Q: The target is an ArnR1-like winged helix-turn-helix domain-containing protein from Nitrososphaerota: MKYRSRTDITAQILEAANGGCTKAKIMYRTFLSYVQLRHYFVLLVEKDLLEYDGATQTYKTTDKGHRFIQAYNQIGGFIAARQERRGQQYQRAFKTR

The starting binder is an antibody Fv, numbered sequentially along each chain: VH: QVQLQESGAEVMKPGASVKISCKATGYNINFDEIEWMKQRPGGGLEYIGEIDAGMGYTYYNEKFKGKATFTADTSSNTAYMQLSSLTSEDSAVYYCARYVNGTTYWGQGTTLTVSS VL: DIELTQSPATLSVTPGDSVSLSCRASQSIYRVLHWYQQKSHEPPRLLIKYASKTISGIPSRFSGSGSGTDFTLSINSVETEDFGMYFCGQDRVLPVTFGGGTKLEIK

Here is the predicted structure of the unmutated complex.
């Protein structure tokens, strides 16, 4: 069972919406329920991480949203690099259980 | 330029059903949801639920499950709400609304009167 | 369901007065709170979105503030066309909910 933090889900939404994307495609790409997507979207737009384009009826990651993705990946890179030797062991042990 | 046009006022008898329409212009209902609200005399607003026609999803406020049913016809860009088993408690003004990103455009409202 | 409590229920003022309307949420909704105006026999009209964001075509005398659970709509120098009902609404969490409204009336 794969658990996703709120920050993980936010990054996935913002990555899916890069360059502009319909709500339906974002939901498909992120594996969110309709209610989850509805709740995340209003929050992310309020935080200015995601913006709505009424002319195309699409959602697009903002410049602030891109900075969020960069920070998210940098933190993940630090953790992955420090844990790479042990992380491969952990992933194999968890998956085989 | 975005407009939501609802069907006209209805007078109905208890036990009947009614179908209210909401035609959108300047906006494609296939990409964003249409919401439905009820406003009784005295001014209180209640959210009934919403339909996202393109995604094939409906959400109903628990209070209205079994009372309201949402459908849509994307070829005519029109959303519908059916109210069943009408009682005097269903007498109200019903609004459709485009509720995207905190921006809401309201239909003009459909007055429903249920009288014996 | 998130409950929104508006106060006062009625506010009697003279044109030119400045007023504040309160909306309180039963739990944090961040800034996902919207303000609507409704005049008799008309649909609601959006005044402020996301607690404080302005809407094109709405007079600048309307402003909003707050976050979390406490929100305020301010009207600087009320004009005669401003009398009517004011509702807050939230869509942070489904179902969407509305406050009971504040009636702004001429004194």
């Amino acid at each position: 069972m794969k658990y996703r933090s709120r920050t993980d889900i936010t990054a996935q939404i913002l990555e899916a919406a890069n360059g502009g994307c319909t709500k339906a495609k974002i939901m498909y790409r992120t594996f969110l329920s309709y209610v989850q997507l509805r709740h995340y979207f209003v929050l992310l737009v309020e935080k200015d991480l995601l913006e709505y384009d009424g002319a195309t009826q699409t959602y697009k990651t903002t410049d602030k949203g891109h900075r969020f993705i960069q920070a998210y990946n940098q933190i993940g890179g630090f953790i992955a690099a420090r844990q790479e030797r042990r992380g491969q062991q952990y992933q194999r042990a968890f998956k085989t259980r | 330029q975005v407009q939501l046009q609802e069907s006209g006022a209805e007078v109905m008898k208890p036990g009947a059903s009614v179908k209210i329409s909401c035609k959108a212009t300047g906006y494609n209902i296939n990409f964003d949801e249409i919401e439905w609200m009820k406003q009784r005399p005295g001014g209180g607003l209640e959210y009934i639920g919403e339909i996202d026609a393109g995604m094939g999803y409906t959400y109903y406020n628990e209070k209205f499950k079994g009372k309201a049913t949402f459908t849509a016809d994307t070829s005519s860009n029109t959303a519908y709400m059916q109210l069943s088993s009408l009682t005097s408690e269903d007498s109200a003004v019903y609004y459709c609304a485009r509720y995207v990103n905190g921006t809401t455009y309201w239909g003009q409202g459909t007055t429903l009167t249920v009288s014996s | 369901d998130i409950e929104l409590t508006q106060s006062p229920a009625t506010l009697s003022v003279t044109p030119g007065d400045s007023v504040s309307l309160s909306c309180r949420a039963s739990q944090s909704i961040y800034r996902v709170l919207h303000w609507y105006q409704q005049k008799s026999h008309e649909p609601p009209r959006l005044l402020i979105k996301y607690a404080s964001k302005t809407i094109s075509g709405i007079p600048s005398r309307f402003s909003g503030s707050g976050s979390g659970t406490d929100f305020t709509l301010s009207i600087n120098s009320v004009e005669t066309e401003d009398f009517g009902m004011y509702f807050c609404g939230q869509d942070r969490v489904l179902p969407v909910t509305f406050g009971g409204g504040t009636k702004l009336e001429i004194k």

Where do they meet?

A: All structures and binding outcomes here are computed predictions, not assay measurements. The heavy chain covers target K23, A24, M27 and Y34 on helices, and Y52 and Q57 on strands. The light chain follows the target's helical surface from H39 to E46. Both chains form salt bridges with target R38.

Q: Light-chain Y30 touches target L43, and light-chain Y50 touches target V45 and E46. Tell me plainly whether Y30R with Y50S helps or harms binding.

A: It harms predicted binding, so the starting design remains the template. R30 pairs with target E46 but approaches positive K47, while S50 hardly reaches the target. Charge repulsion or the missing ring could be responsible.

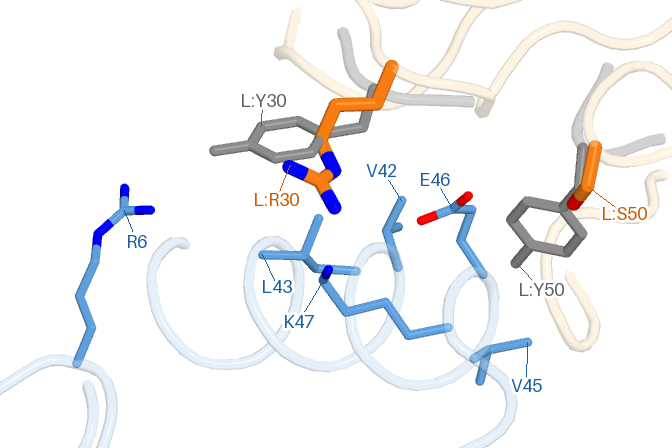
Light-chain Y30R and Y50S near target L43, E46 and K47, with old side chains gray, new ones orange and target residues blue. In every panel, a dashed line is a polar contact in that particular model; the description keeps to bonds found in a majority of the models.

Q: Heavy-chain V100 rests against target Y52. Is V100R harmful or helpful?

A: Helpful, the prediction suggests, and this mutant becomes the template. Arginine keeps that contact and hydrogen-bonds to Y52, while heavy-chain Y99 and N101 gain hydrogen bonds to target R38 and Y59, respectively. This polar network probably outweighs contacts lost elsewhere.

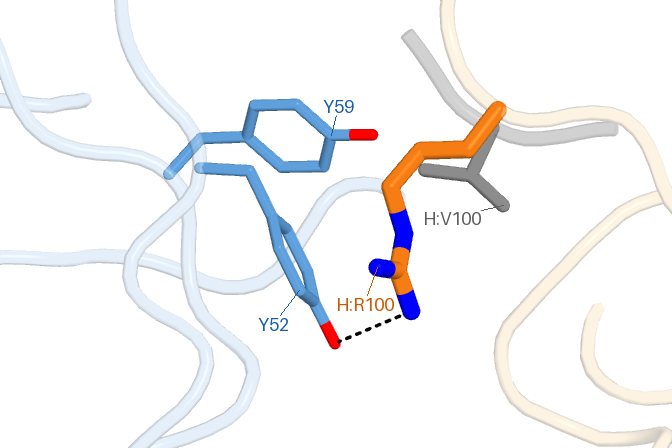
Heavy-chain V100R beside target Y52 and Y59.

Q: Heavy-chain D52 forms a salt bridge with target K23 and touches Y34. What happens to affinity with D52L?

A: Predicted affinity falls sharply. Leucine still meets target Y34 but cannot balance the charge of K23, which likely explains the loss.

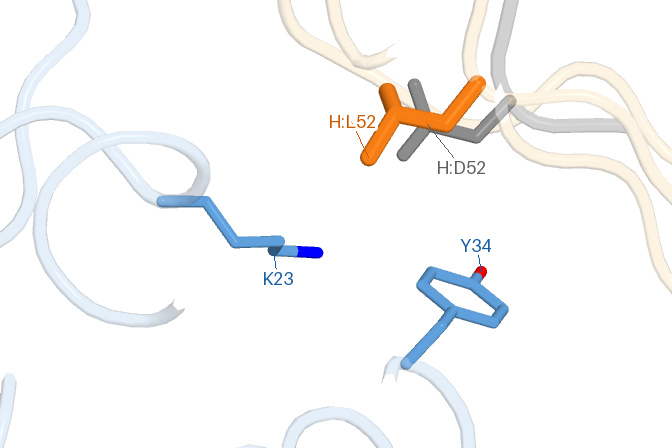
Heavy-chain D52L beside target K23 and Y34.

Q: Heavy-chain Y59 touches target V35, while heavy-chain Y99 lies against target R38 and hydrogen-bonds to it. Rate Y59L with Y99N as positive, negative or null for affinity.

A: Negative, as modelled. L59 contacts target Y34 instead, and N99 finds no lasting partner. Weaker support for target R38 is a plausible cause, though either change may contribute.

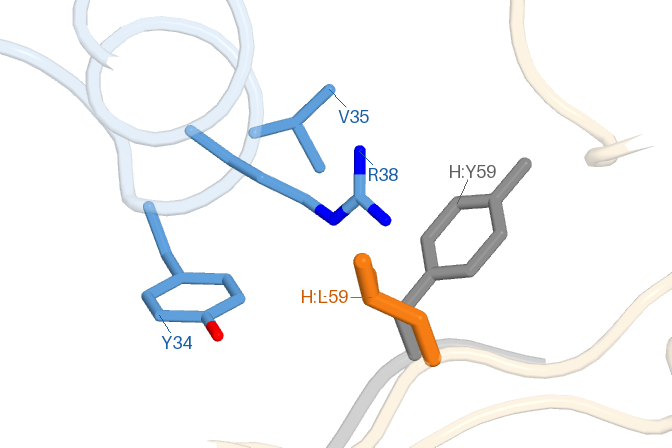
Heavy-chain Y59L near target Y34, V35 and R38.

Q: Heavy-chain F31 leans on target Q57. Does F31A help or harm?

A: Neither, really, in the prediction, so the template stays. Alanine only grazes Q57, suggesting that the ring's contact adds little.

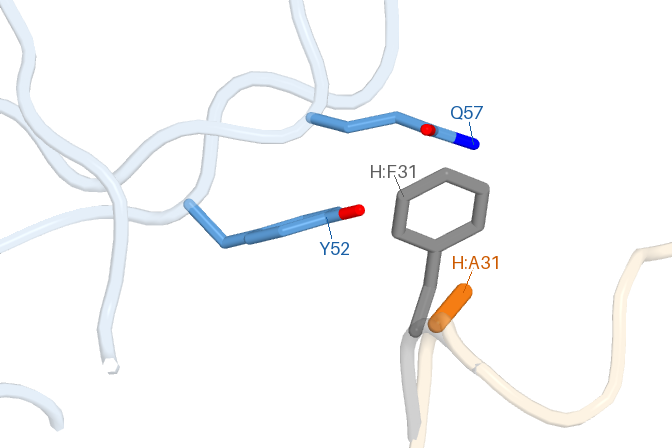
Heavy-chain F31A near target Y52 and Q57.

Q: Heavy-chain M55 nestles against target K23, A24 and M27. Is M55W harmful or helpful alongside heavy-chain F31K, by target Q57?

A: Very harmful, by the prediction, with no reliable placement of the binder. Tryptophan may be too bulky, or lysine unwelcome, but there are no trustworthy contacts to settle it.

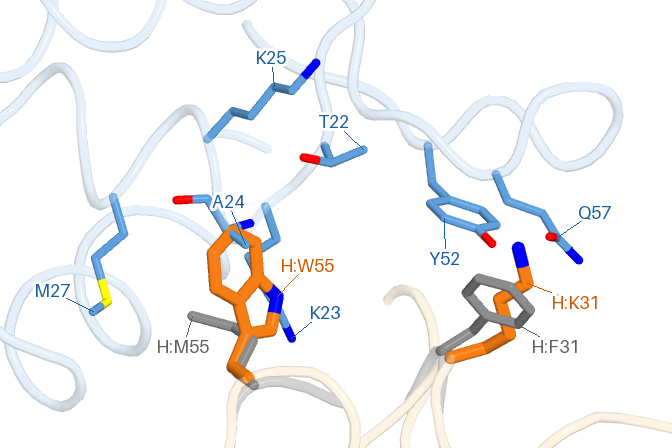
Heavy-chain M55W and F31K, laid onto the earlier pose, near target K23, A24, M27 and Q57.

Q: What happens to affinity when heavy-chain M55W comes instead with heavy-chain R100W, replacing the arginine bonded to target Y52?

A: Computed affinity falls steeply, again without a dependable pose. Both mutants share M55W, which casts suspicion on its bulk, although neither isolates it.

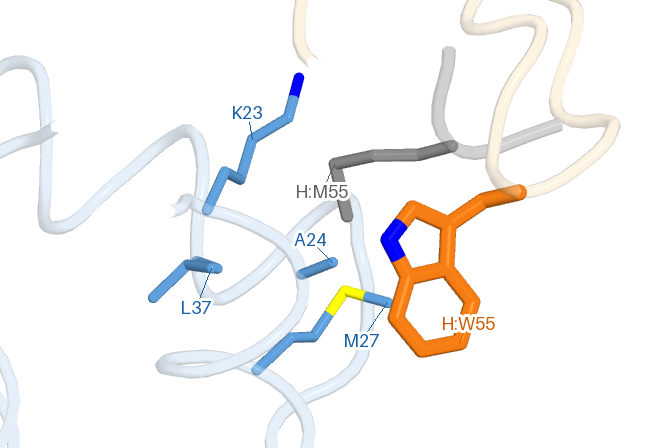
Heavy-chain M55W among target K23, A24, M27 and L37.

Q: How would you rate heavy-chain Y99T alone, replacing the tyrosine that holds target R38?

A: Negative for predicted affinity. Threonine makes no persistent target contact, and heavy-chain N101 loses its hydrogen bond to target Y59. A short polar side chain apparently cannot match tyrosine's reach and flat surface against the arginine.

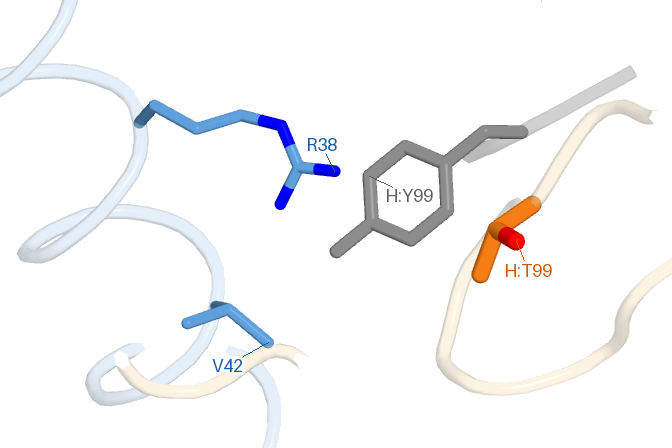
Heavy-chain Y99T near target R38 and V42.

Q: Light-chain V32 touches target V42 and E46, while light-chain K53 just brushes target V45 and E46. Tell me whether V32I with K53R helps or harms.

A: It helps predicted binding, and both changes enter the template. I32 extends its contacts to target L43, and R53 hydrogen-bonds to the backbone of target E46. Fuller hydrophobic packing, the new bond or both could explain the gain.

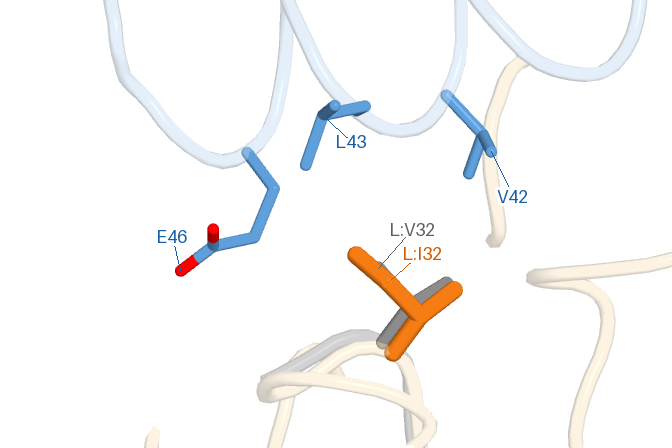
Light-chain V32I beside target V42, L43 and E46.

Q: Back at the contact with target Q57, is heavy-chain F31Y harmful or helpful?

A: Harmful, the prediction suggests. Tyrosine meets Q57 just as phenylalanine does, so the contacts do not explain the decline.

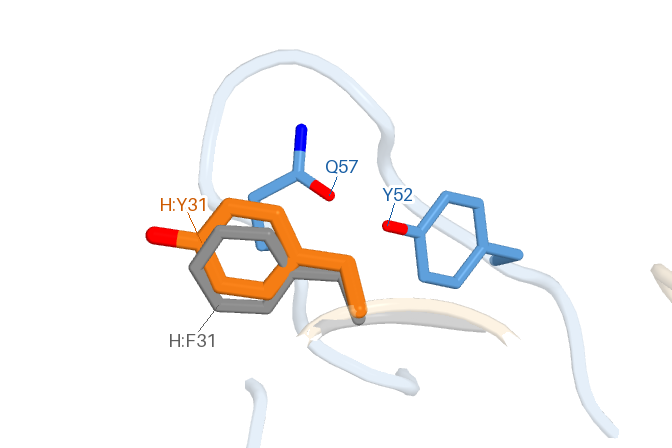
Heavy-chain F31Y near target Y52 and Q57.

Q: Light-chain R92 sits near target R6, another positive charge. What happens to affinity with R92Y?

A: Expected affinity holds about steady, and the template keeps arginine. Tyrosine removes the repulsion and engages target H39, but light-chain L94 loses its backbone bond to H39, and light-chain Y30 loses contact with target R6 and L43. Gains and losses may cancel.

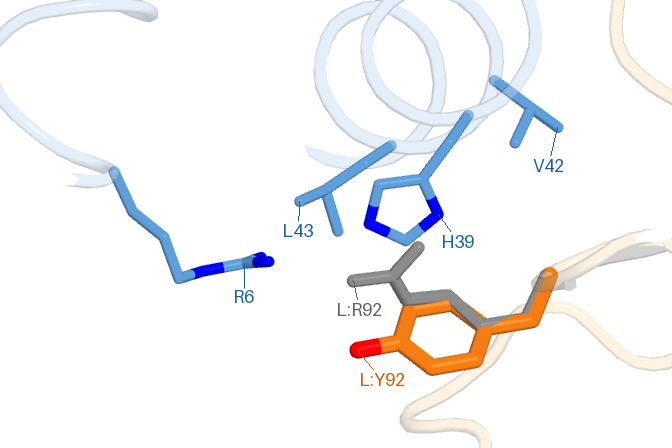
Light-chain R92Y near target R6, H39 and L43.

Q: Light-chain L94 touches target V35 and R38, besides bonding to H39. Rate L94Q together with light-chain R92M, near target R6.

A: Strongly negative, as computed. The binder shifts, Q94 retains only target V35, and M92 scarcely meets the target. Losing leucine's hydrophobic hold may unseat the loop, though the two effects cannot be separated.

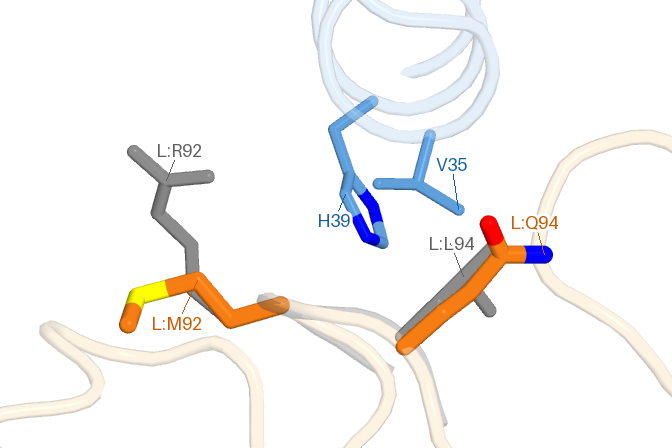
Light-chain L94Q and R92M near target V35 and H39, with the old binder laid onto the new pose.

Q: Heavy-chain F31 meets target Q57, and light-chain Y50 covers target V42, V45 and E46. Does F31P with Y50S help or harm?

A: It harms predicted binding greatly, leaving the pose uncertain. Proline might distort its loop, and serine offers the helix little surface. Y50S also appears in an earlier weaker mutant, but not alone.

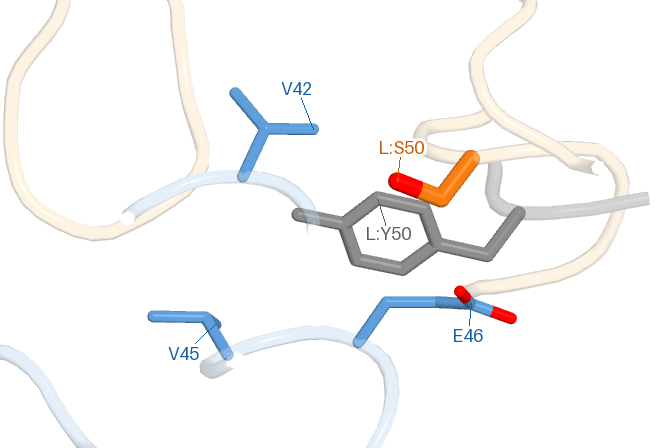
Light-chain Y50S near target V42, V45 and E46.

Q: Heavy-chain Y99 bonds to target R38, and light-chain R53 to the backbone of target E46. Is Y99I with R53Y harmful or helpful?

A: Harmful, as modelled. I99 has no stable target contact, and Y53 only skims E46. Losing either hydrogen bond could matter, and isoleucine, like asparagine and threonine, fails to engage R38.

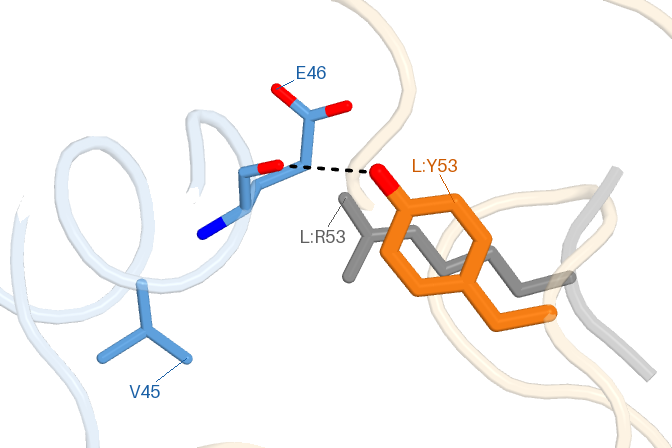
Light-chain R53Y near target V45 and E46.

Q: What happens to affinity with light-chain L94G, where leucine meets target V35, R38 and H39?

A: Predicted affinity falls sharply, and no convincing pose emerges. Glycine removes the side chain and frees the backbone, so leucine probably supplies packing, loop shape or both.

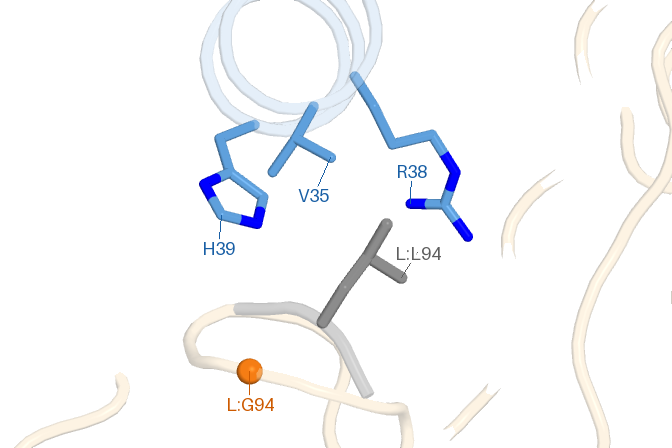
Light-chain L94G, laid onto the earlier pose, near target V35, R38 and H39.

Q: Heavy-chain E33 forms salt bridges with target K23 and R38, and heavy-chain M55 touches target K23, A24 and M27. Rate E33P with M55L.

A: Positive, by the prediction, and this mutant becomes the template. P33 gives up those bridges, but L55 keeps methionine's contacts and adds target Y34, and the backbone of heavy-chain F31 bonds to target K23. Other acidic residues still pair with K23 and R38, perhaps making E33 dispensable. Proline may stiffen the loop and leucine may fit better, but neither can be credited alone.

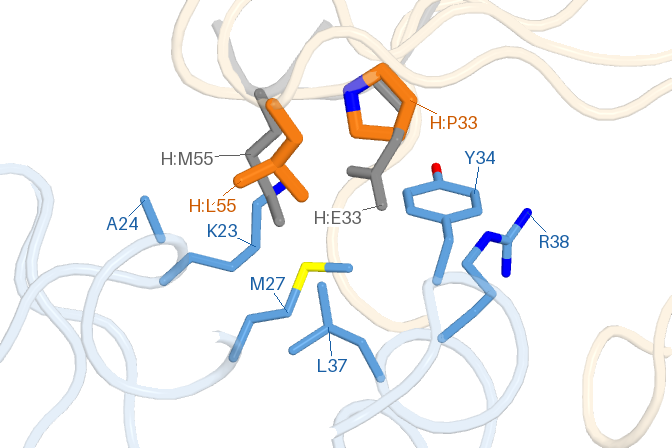
Heavy-chain M55L and E33P near target K23, A24, M27, Y34 and R38.

Q: Light-chain Y30 rests on target L43. Tell me plainly whether Y30F helps or harms.

A: Neither, really, as computed, so the template stays. Phenylalanine keeps that contact, suggesting that the hydroxyl contributes little.

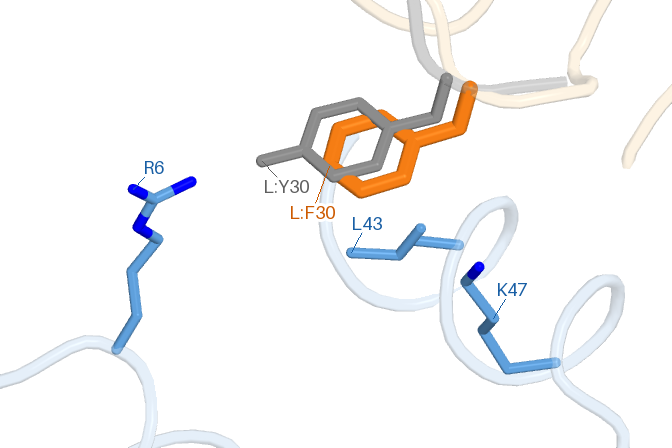
Light-chain Y30F near target R6, L43 and K47.

Q: Which design comes out best overall?

A: The one carrying heavy-chain E33P, M55L and V100R with light-chain V32I and K53R. It has a confidently modelled interface and is predicted to bind far better than the starting design: VH: QVQLQESGAEVMKPGASVKISCKATGYNINFDPIEWMKQRPGGGLEYIGEIDAGLGYTYYNEKFKGKATFTADTSSNTAYMQLSSLTSEDSAVYYCARYRNGTTYWGQGTTLTVSS VL: DIELTQSPATLSVTPGDSVSLSCRASQSIYRILHWYQQKSHEPPRLLIKYASRTISGIPSRFSGSGSGTDFTLSINSVETEDFGMYFCGQDRVLPVTFGGGTKLEIK

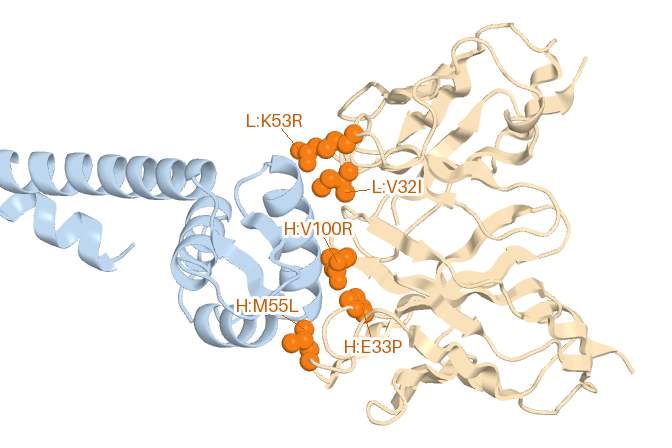
The whole final complex, with the target pale blue, the binder pale orange and side chains that differ from the start as orange spheres.

Q: What does this target want from a binder?

A: The predictions favor acidic partners for its positive charges: heavy-chain D52 for target K23, and heavy-chain E35 and E50 with light-chain D91 for target R38, supported by the tyrosine at heavy-chain 99. Not every salt bridge is needed, as the mutant lacking heavy-chain E33 shows.

Around those charges, they favor medium-sized hydrophobic side chains: leucine at light-chain 94 and, on evidence from paired changes, leucine at heavy-chain 55 and isoleucine at light-chain 32. Arginine suits heavy-chain 100, against target Y52, and possibly light-chain 53, reaching the backbone of target E46. Light-chain 30 accepts tyrosine or phenylalanine, and heavy-chain 31 tolerates alanine but fares worse with tyrosine.

They argue against replacing heavy-chain D52 with a hydrophobic residue, shortening heavy-chain Y99 or stripping away the side chain of light-chain L94. Less certainly, since neither change appears alone, they also disfavor tryptophan at heavy-chain 55 and serine at light-chain 50.